Student: A helical glutamate stands out at this site, salt-bridged to arginines of an antibody Fv. It belongs to the target, a bacterial protein containing a HicB-like antitoxin domain.

Target: MKFKAVIRKGEDFGYVAEVPSLPGCVSQGDSIRKAIANIKEAIGLYIEDMKPEEIKKAADSKTELYEIAV

Starting Fv: VH: QVQLQESGPGLVKPSETLSLTCTVSGGSISSSDLRWGWIRQPPGKGLEWIGSINHSGSANYNPSLKSRVTISVDTSKNQFSLKMNSMTAADTAVYYCARRNTREYYSDGVRQYGPYPYWGQGTLVTVSS VL: QSALTQPPSVSGAPGQRVAISCTGSSANAESLGKKHWYQQLPRTAPKLLIYGEDKRPSGVPDRFSGSQSGTSASLVITGLQPEDEADYFCQSFLLSEVATVFGTGTKVTVL

The predicted pose of the binder on its target:
Amino acid sequence: MKFKAVIRKGEDFGYVAEVPSLPGCVSQGDSIRKAIANIKEAIGLYIEDMKPEEIKKAADSKTELYEIAV
Amino acid sequence: QVQLQESGPGLVKPSETLSLTCTVSGGSISSSDLRWGWIRQPPGKGLEWIGSINHSGSANYNPSLKSRVTISVDTSKNQFSLKMNSMTAADTAVYYCARRNTREYYSDGVRQYGPYPYWGQGTLVTVSS
Amino acid sequence: QSALTQPPSVSGAPGQRVAISCTGSSANAESLGKKHWYQQLPRTAPKLLIYGEDKRPSGVPDRFSGSQSGTSASLVITGLQPEDEADYFCQSFLLSEVATVFGTGTKVTVL
Repeated sequence: MKFKAVIRKGEDFGYVAEVPSLPGCVSQGDSIRKAIANIKEAIGLYIEDMKPEEIKKAADSKTELYEIAV
Repeated sequence: QVQLQESGPGLVKPSETLSLTCTVSGGSISSSDLRWGWIRQPPGKGLEWIGSINHSGSANYNPSLKSRVTISVDTSKNQFSLKMNSMTAADTAVYYCARRNTREYYSDGVRQYGPYPYWGQGTLVTVSS
Repeated sequence: QSALTQPPSVSGAPGQRVAISCTGSSANAESLGKKHWYQQLPRTAPKLLIYGEDKRPSGVPDRFSGSQSGTSASLVITGLQPEDEADYFCQSFLLSEVATVFGTGTKVTVL
């Protein structure tokens, strides 16, 4: 299964990761590679207490990212 | 000093159900930061994780065993239990209970999926007619 | 579960260096978390030896060290001693199955 993560630059340096389909599931790292590794751990801890059908819905999220001209 | 102790029958007949209990002393099973696990080891073979449970009864299972395993918790007795149906000779193993902390952090403040640092001594369960 | 593969055995003479690999399958490699290591002496429960890839609990000698590169982890024993003869297991979390997984185990023999 796969989860969509949003990774963005931190305040001064480093990166912050979050999973939109898992509210409050966040992590960080000093590189994109480390942020990806750390968000995997955060996802594991988050889903350990979830029901299987809830996990599947969160993993199969239909969320898409669009650029909107203004 | 948390201690975990397995108890239950050492001999189970084929097709019958195994029932084991882990009694926790020196700590509380009601803590929301802990998960309690069952792990087994056939003689001369490796470790196989069976499943884990938290204080509220939320359980996770090894997919290969899930259809015949139930883990339960009784916070009033400070115990958690394993029930495994349809036992066969392949289920002969030492069965361990163990504890994992879910609120562990690396030195950089990032949460981690932690190890099982606390184990019971194990109990041998033999499946034989 | 064979999601984590270790060599069945390694051996070395006293004082030598041995290394034990712990490798996820290609199908599971992207779903594995950080690795931990256990030592199991004969007829005893496993004992936590390394956690979080490279951290030693109090009381574990510094001749034991752990590392990870990519999806593969390694346990290294330097200055091998007779009491190090034991079974060694790695352990991780498999996100795709929401499950704890143990490696296949390695017997270390001291010659």

Tutor: None of these binders has been made or assayed, so every structure and outcome is a prediction. Numbering is sequential along each chain. Binder residues are marked heavy or light, and unmarked ones are the target's, like your glutamate, Glu48.

Student: Heavy Tyr113 in CDR-H3 lies against Leu45 and Glu48, hydrogen-bonding to Glu48 and, through its backbone, to Glu41. Light Phe93 in CDR-L3 covers Gly44. Any binding penalty from heavy Tyr113Phe/light Phe93Asn?

Tutor: Yes, a large predicted penalty, so the start remains the parent, the design each round builds on. No reliable pose emerges. Losing the tyrosine's hydroxyl or the ring over Gly44 could be responsible, but this round cannot separate them.

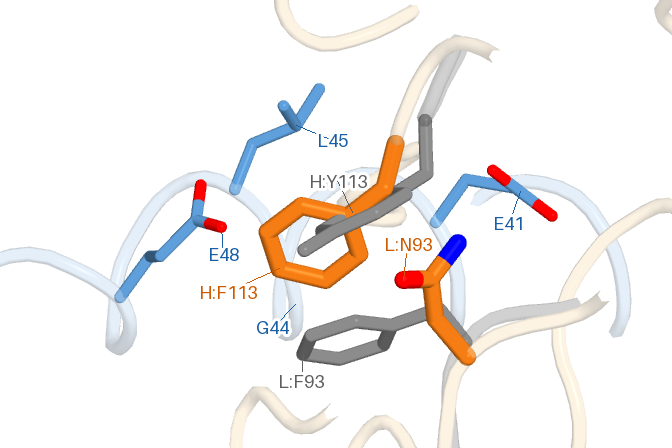
Heavy Tyr113Phe/light Phe93Asn laid onto the parent's pose, with old side chains gray, new ones orange, and target Glu41, Gly44, Leu45 and Glu48 blue. Only one of the repeated predictions is pictured each time, with dashes for its possible hydrogen bonds; the text follows the consensus of the predictions, so the two can differ.

Student: Light Gly33 in CDR-L1 just grazes Glu41. Is binding better after light Gly33Val, or not?

Tutor: Not. It's predicted to be far worse, and the parent stays. The complex is too uncertain to read contacts from. Perhaps valine, branching right beside the backbone, fits this loop poorly.

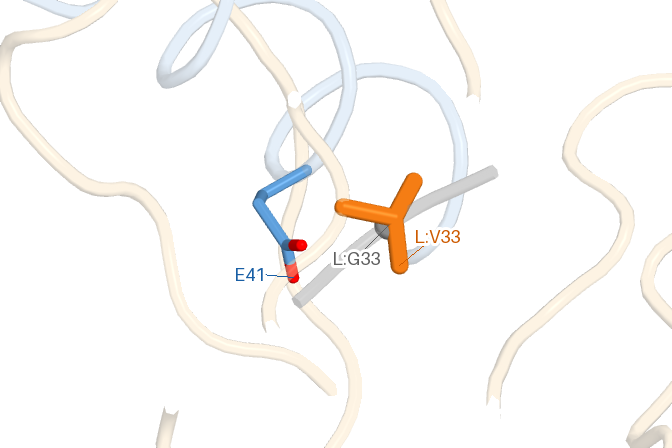
Light Gly33Val laid onto the parent's pose, with target Glu41.

Student: Heavy Asp108 in CDR-H3 hardly reaches Gln28. Tell me what heavy Asp108Val does to affinity for the target.

Tutor: It lowers predicted affinity sharply and is dropped. There is no trustworthy pose, and so faint a contact doesn't explain the loss. The aspartate may support the loop's shape.

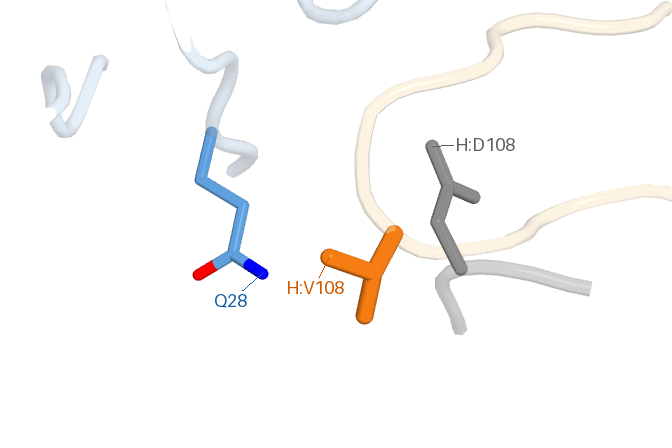
Heavy Asp108Val laid onto the parent's pose, with target Gln28.

Student: Heavy Ser58 in CDR-H2 brushes Glu48 and Asp49. If the binder carried heavy Ser58Tyr, would its binding get stronger?

Tutor: Yes, it is expected to get stronger, and this becomes the parent. The tyrosine rests on Asp49, so its ring plausibly covers surface that serine is too short to reach.

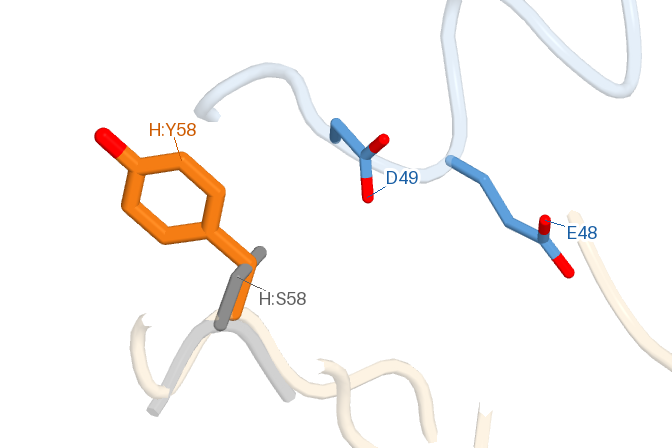
Heavy Ser58Tyr, with target Glu48 and Asp49.

Student: Heavy Gln112 in CDR-H3 sits against Glu41. Any binding penalty from heavy Gln112Leu?

Tutor: None; it's a large predicted bonus, and it is carried forward. Leucine still leans on Glu41, while heavy Thr102 now meets Leu45. Glutamate has a nonpolar stem beneath its charge, which leucine may suit better, and the loop may also settle closer to the helix.

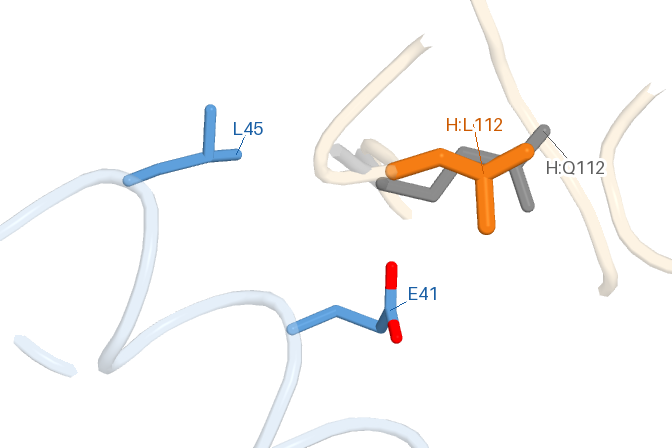
Heavy Gln112Leu, with target Glu41 and Leu45.

Student: In this parent, heavy Tyr113 spans Gly44, Leu45 and Glu48, still hydrogen-bonded to Glu41 and Glu48. Is binding better after heavy Tyr113Gln, or not?

Tutor: Not. Modelled binding is worse, so the parent stands. Glutamine keeps those hydrogen bonds but no longer lies against Glu48. Light Phe93 shifts from Glu41 to Glu48, and light Leu95 from Ile47 to Lys40. The rearranged packing may not, by itself, make up for the missing ring.

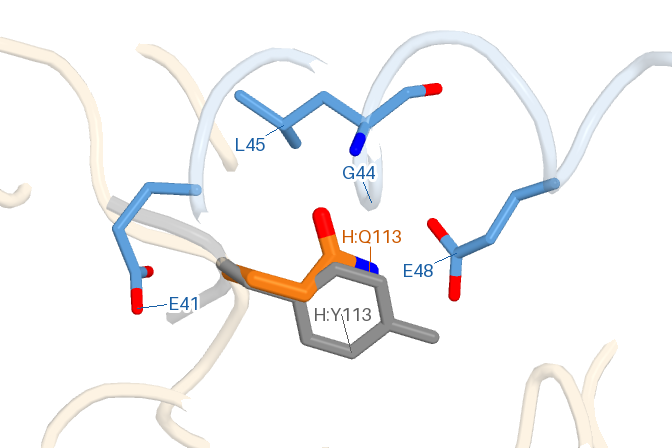
Heavy Tyr113Gln, with target Glu41, Gly44, Leu45 and Glu48.

Student: Take that same tyrosine with light Lys34 in CDR-L1, which hydrogen-bonds to Asn38 and holds Glu41 by packing and a backbone hydrogen bond. Would heavy Tyr113Phe/light Lys34Pro make binding stronger?

Tutor: No, it is predicted to weaken greatly instead, and neither is kept. Phenylalanine retains only Leu45, and proline makes no lasting contact. Heavy Thr102 also leaves Leu45, and light Phe93 leaves Glu41. Phenylalanine lacks the hydroxyl and proline lacks a backbone NH, so either could unravel the hydrogen bonding.

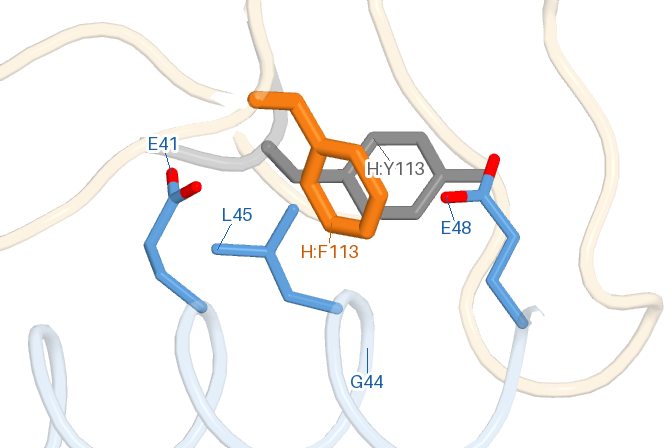
Heavy Tyr113Phe, with target Glu41, Gly44, Leu45 and Glu48.

Student: Heavy Leu112 leans on Glu41. Tell me what heavy Leu112Pro does to affinity.

Tutor: It lowers computed affinity a great deal, so leucine stays. Proline only skims Glu41 and Leu45. It probably gives up useful packing while constraining the backbone next to heavy Tyr113.

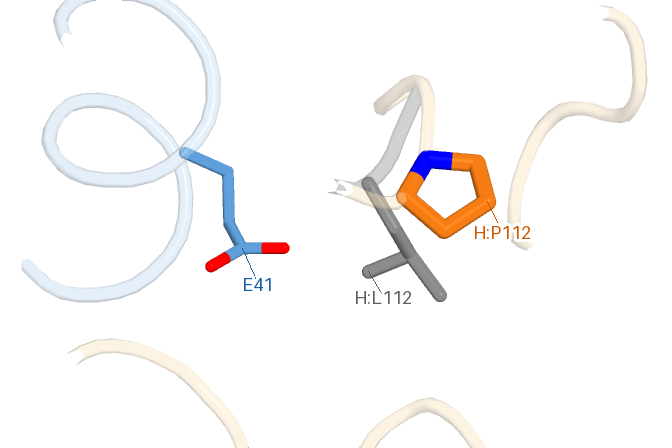
Heavy Leu112Pro, with target Glu41.

Student: Heavy Thr102 in CDR-H3 touches Leu45, and heavy Tyr113 still engages Glu41, Gly44, Leu45 and Glu48. If the binder carried heavy Thr102Trp/heavy Tyr113Ser, would it bind more strongly?

Tutor: No, predicted binding weakens, and the parent is unchanged. Both new residues touch Leu45. Serine keeps the backbone bond to Glu41 and also hydrogen-bonds to it by its side chain, but loses Gly44 and Glu48. Light Phe93 moves from Glu41 to Glu48, and light Leu95 trades Ile47 for Lys40 and Gly44. The cost could come from tryptophan's bulk or serine's short reach.

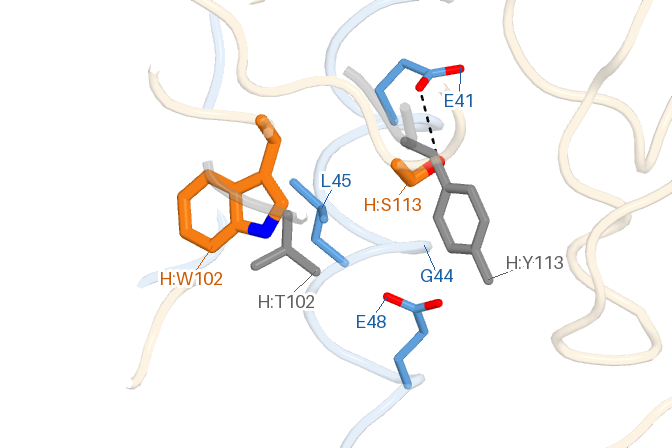
Heavy Thr102Trp/heavy Tyr113Ser, with target Glu41, Gly44, Leu45 and Glu48.

Student: Heavy Tyr113 has those same contacts, and light Gly33 is only just in reach of Lys40 and Glu41. Any binding penalty from heavy Tyr113Asn/light Gly33Leu?

Tutor: None; it's a predicted bonus, and both enter the parent. Leucine lies across Lys40 and Glu41, while asparagine keeps only the backbone bond to Glu41. Light Phe93 again moves to Glu48, light Leu95 swaps Ile47 for Lys40, and light Lys34 releases Asn38. New packing on the charged residues' stems may outweigh the lost ring, and leucine branches farther from the backbone than valine does. Still, neither substitution appears alone, so the credit belongs to the pair.

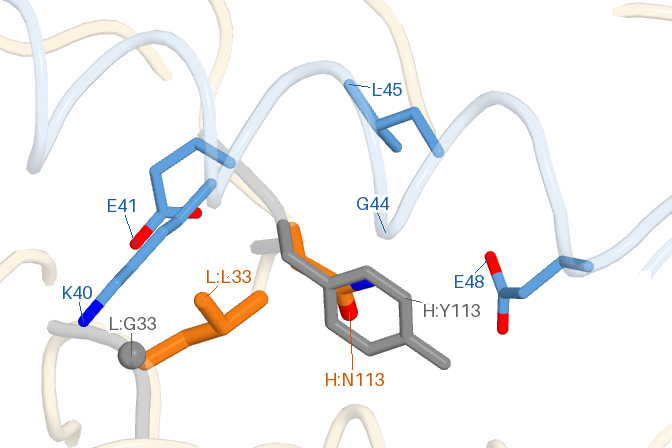
Heavy Tyr113Asn/light Gly33Leu, with target Lys40, Glu41, Gly44, Leu45 and Glu48.

Student: Light Ser96 in CDR-L3 has a glancing contact with Met1. Is binding better after light Ser96Asp, or not?

Tutor: Not better; about unchanged in the prediction, so serine stays. Aspartate hydrogen-bonds to the backbone of Met1, but that may merely replace a bond to water.

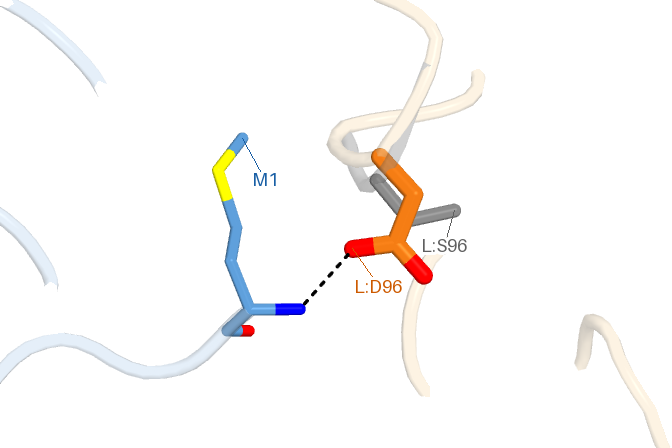
Light Ser96Asp, with target Met1.

Student: Besides that serine near Met1, there is heavy Asn54 in CDR-H2, hydrogen-bonded to Asp49. Tell me what heavy Asn54His/light Ser96Met does to affinity.

Tutor: It lowers predicted affinity, and the pair is set aside. Histidine has no stable contact, methionine scarcely meets Met1, and heavy Arg35 loses its salt bridge to Glu48. Heavy Asn113 gains contacts with Gly44, Leu45 and the Glu41 backbone. A looser hold on Glu48 and Asp49 is a plausible cause, though neither substitution is isolated.

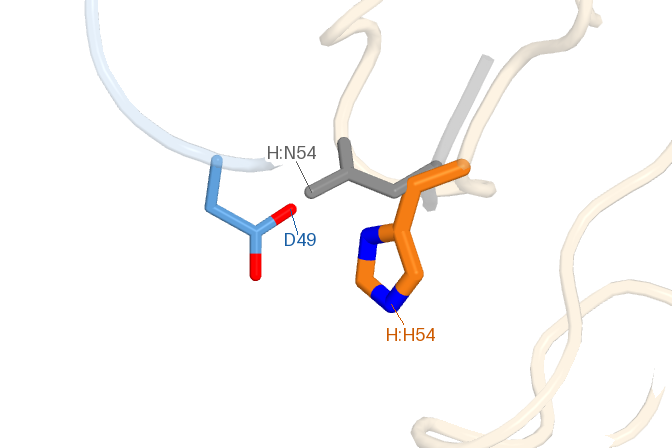
Heavy Asn54His, with target Asp49.

Student: Light Phe93 now rests on Glu48. If the binder carried light Phe93Arg, would its binding get stronger?

Tutor: No, it is expected to weaken instead, so phenylalanine remains. Arginine forms a salt bridge with Glu48, and heavy Asn113 gains contacts with Glu41 and Gly44, but heavy Asn60 loses its hydrogen bond to the Glu48 backbone. Heavy Arg35 and heavy Arg100 already pair with that glutamate, so more positive charge may crowd the spot.

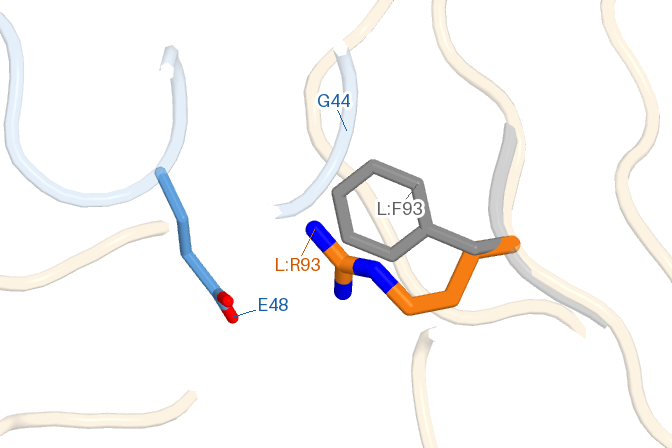
Light Phe93Arg, with target Gly44 and Glu48.

Student: Light Leu33 covers Lys40 and Glu41, and light Leu95 in CDR-L3 touches Lys40 and Ile43. Any binding penalty from light Leu33Phe/light Leu95Ile?

Tutor: Yes, a large computed penalty, and the leucines stay. Phenylalanine keeps the same partners, but isoleucine leaves Lys40 and Ile43 for Ile47. Heavy Asn113 picks up Leu45, and light Phe93 picks up Gly44. Both substitutions stay hydrophobic, which suggests that shape matters at one or both positions.

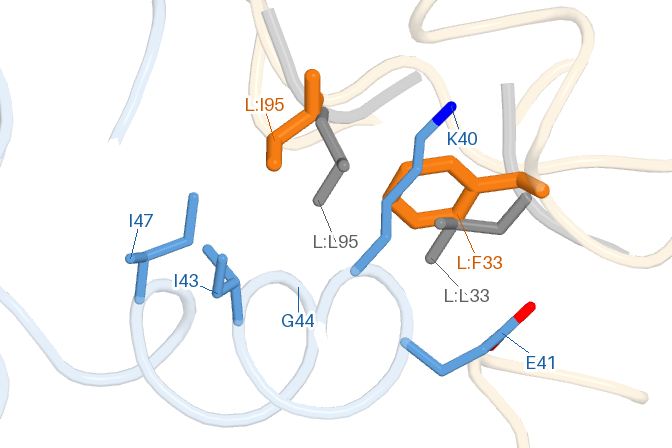
Light Leu33Phe/light Leu95Ile, with target Lys40, Glu41, Ile43, Gly44 and Ile47.

Student: Heavy Tyr58 lies against Asp49 and Lys51. Is binding better after the reversal, heavy Tyr58Ser, or not?

Tutor: Not better; it's predicted to be about the same, and the parent keeps tyrosine. Serine again just brushes Glu48 and Asp49. Tyrosine's earlier advantage may depend on the rest of the interface, though the contacts don't show why.

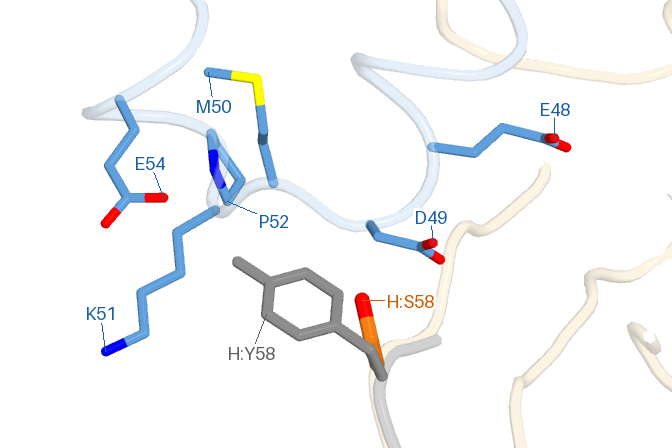
Heavy Tyr58Ser, with target Glu48, Asp49, Met50 and Lys51.

Student: Starting from that tyrosine on Asp49 and Lys51, tell me what heavy Tyr58Leu does to affinity.

Tutor: It leaves modelled affinity roughly unchanged and isn't adopted. Leucine contacts Asp49, Met50 and Lys51, so an aromatic ring seems unnecessary here.

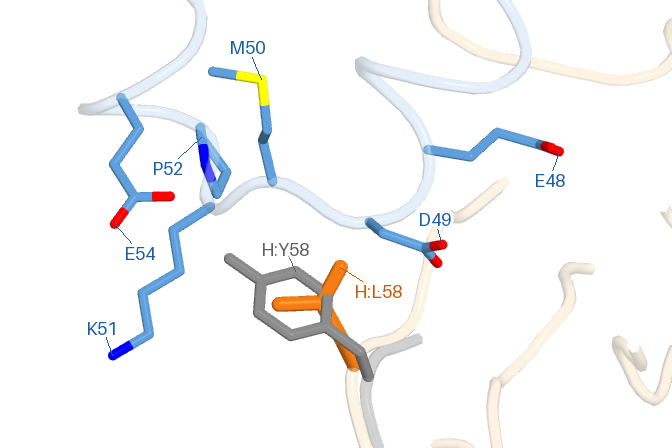
Heavy Tyr58Leu, with target Glu48, Asp49, Met50 and Lys51.

Student: If heavy Tyr58Asn replaced the ring over Asp49 and Lys51, would binding get stronger?

Tutor: No, predicted binding stays about the same, and the parent holds. Asparagine touches Asp49 and hydrogen-bonds to its backbone. With such different side chains faring alike, this position probably contributes little in this parent.

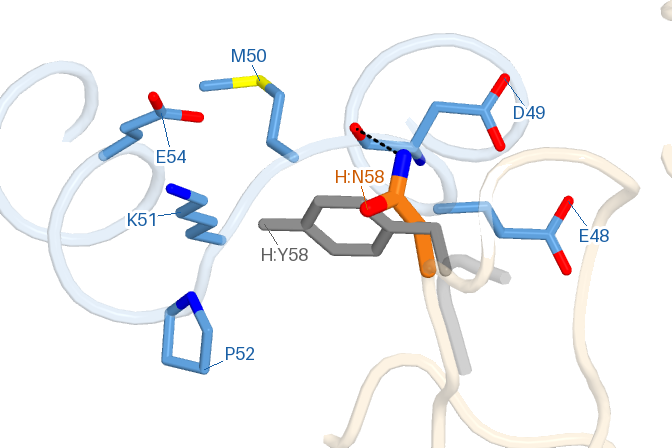
Heavy Tyr58Asn, with target Glu48, Asp49, Met50 and Lys51.

Student: Which design comes out best overall?

Tutor: The one with heavy Ser58Tyr/heavy Gln112Leu/heavy Tyr113Asn/light Gly33Leu. It is predicted to bind far better than the start, with a confidently modelled interface.

Its sequence: VH: QVQLQESGPGLVKPSETLSLTCTVSGGSISSSDLRWGWIRQPPGKGLEWIGSINHSGYANYNPSLKSRVTISVDTSKNQFSLKMNSMTAADTAVYYCARRNTREYYSDGVRLNGPYPYWGQGTLVTVSS VL: QSALTQPPSVSGAPGQRVAISCTGSSANAESLLKKHWYQQLPRTAPKLLIYGEDKRPSGVPDRFSGSQSGTSASLVITGLQPEDEADYFCQSFLLSEVATVFGTGTKVTVL

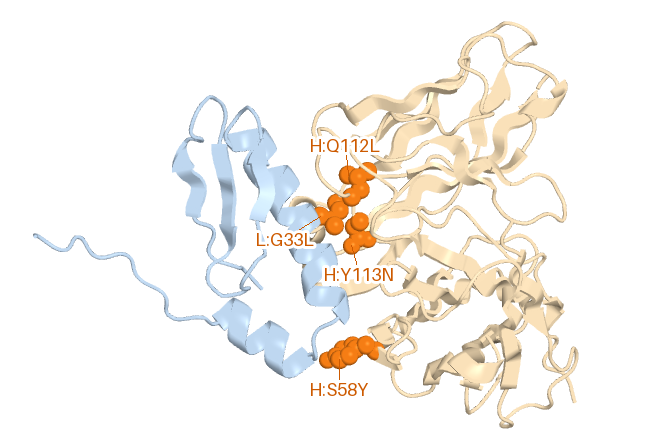
The whole final complex, with the target pale blue, the binder pale orange, and side chains that differ from the start as orange spheres.

Student: So what does this target want from a binder?

Tutor: The predictions favor nonpolar packing along its helical face, even against charged residues. That means leucine at heavy 112 on Glu41, the clearest single gain, and leucine at light 33 on Lys40 and Glu41, supported only together with heavy Asn113. Light Leu95 covers Lys40 and Ile43, and light Phe93 covers Glu48.

Around that packing, the favored design keeps its polar anchors: heavy Arg35, heavy Arg100, heavy Asn54 and heavy Asn60 at Glu48 and Asp49, and backbone hydrogen bonds from heavy 113 and light 34 to Glu41. Heavy 58 accepts varied side chains in the final setting, and light 96 tolerates aspartate.

The predictions disfavor proline at heavy 112, valine at light 33 or heavy 108, glutamine at heavy 113, and arginine at light 93. Paired substitutions also suggest caution in replacing light Lys34, light Leu95 or heavy Asn54. An added hydrogen bond or salt bridge does not by itself improve predicted binding here, so judge each substitution by what its neighbors lose as well.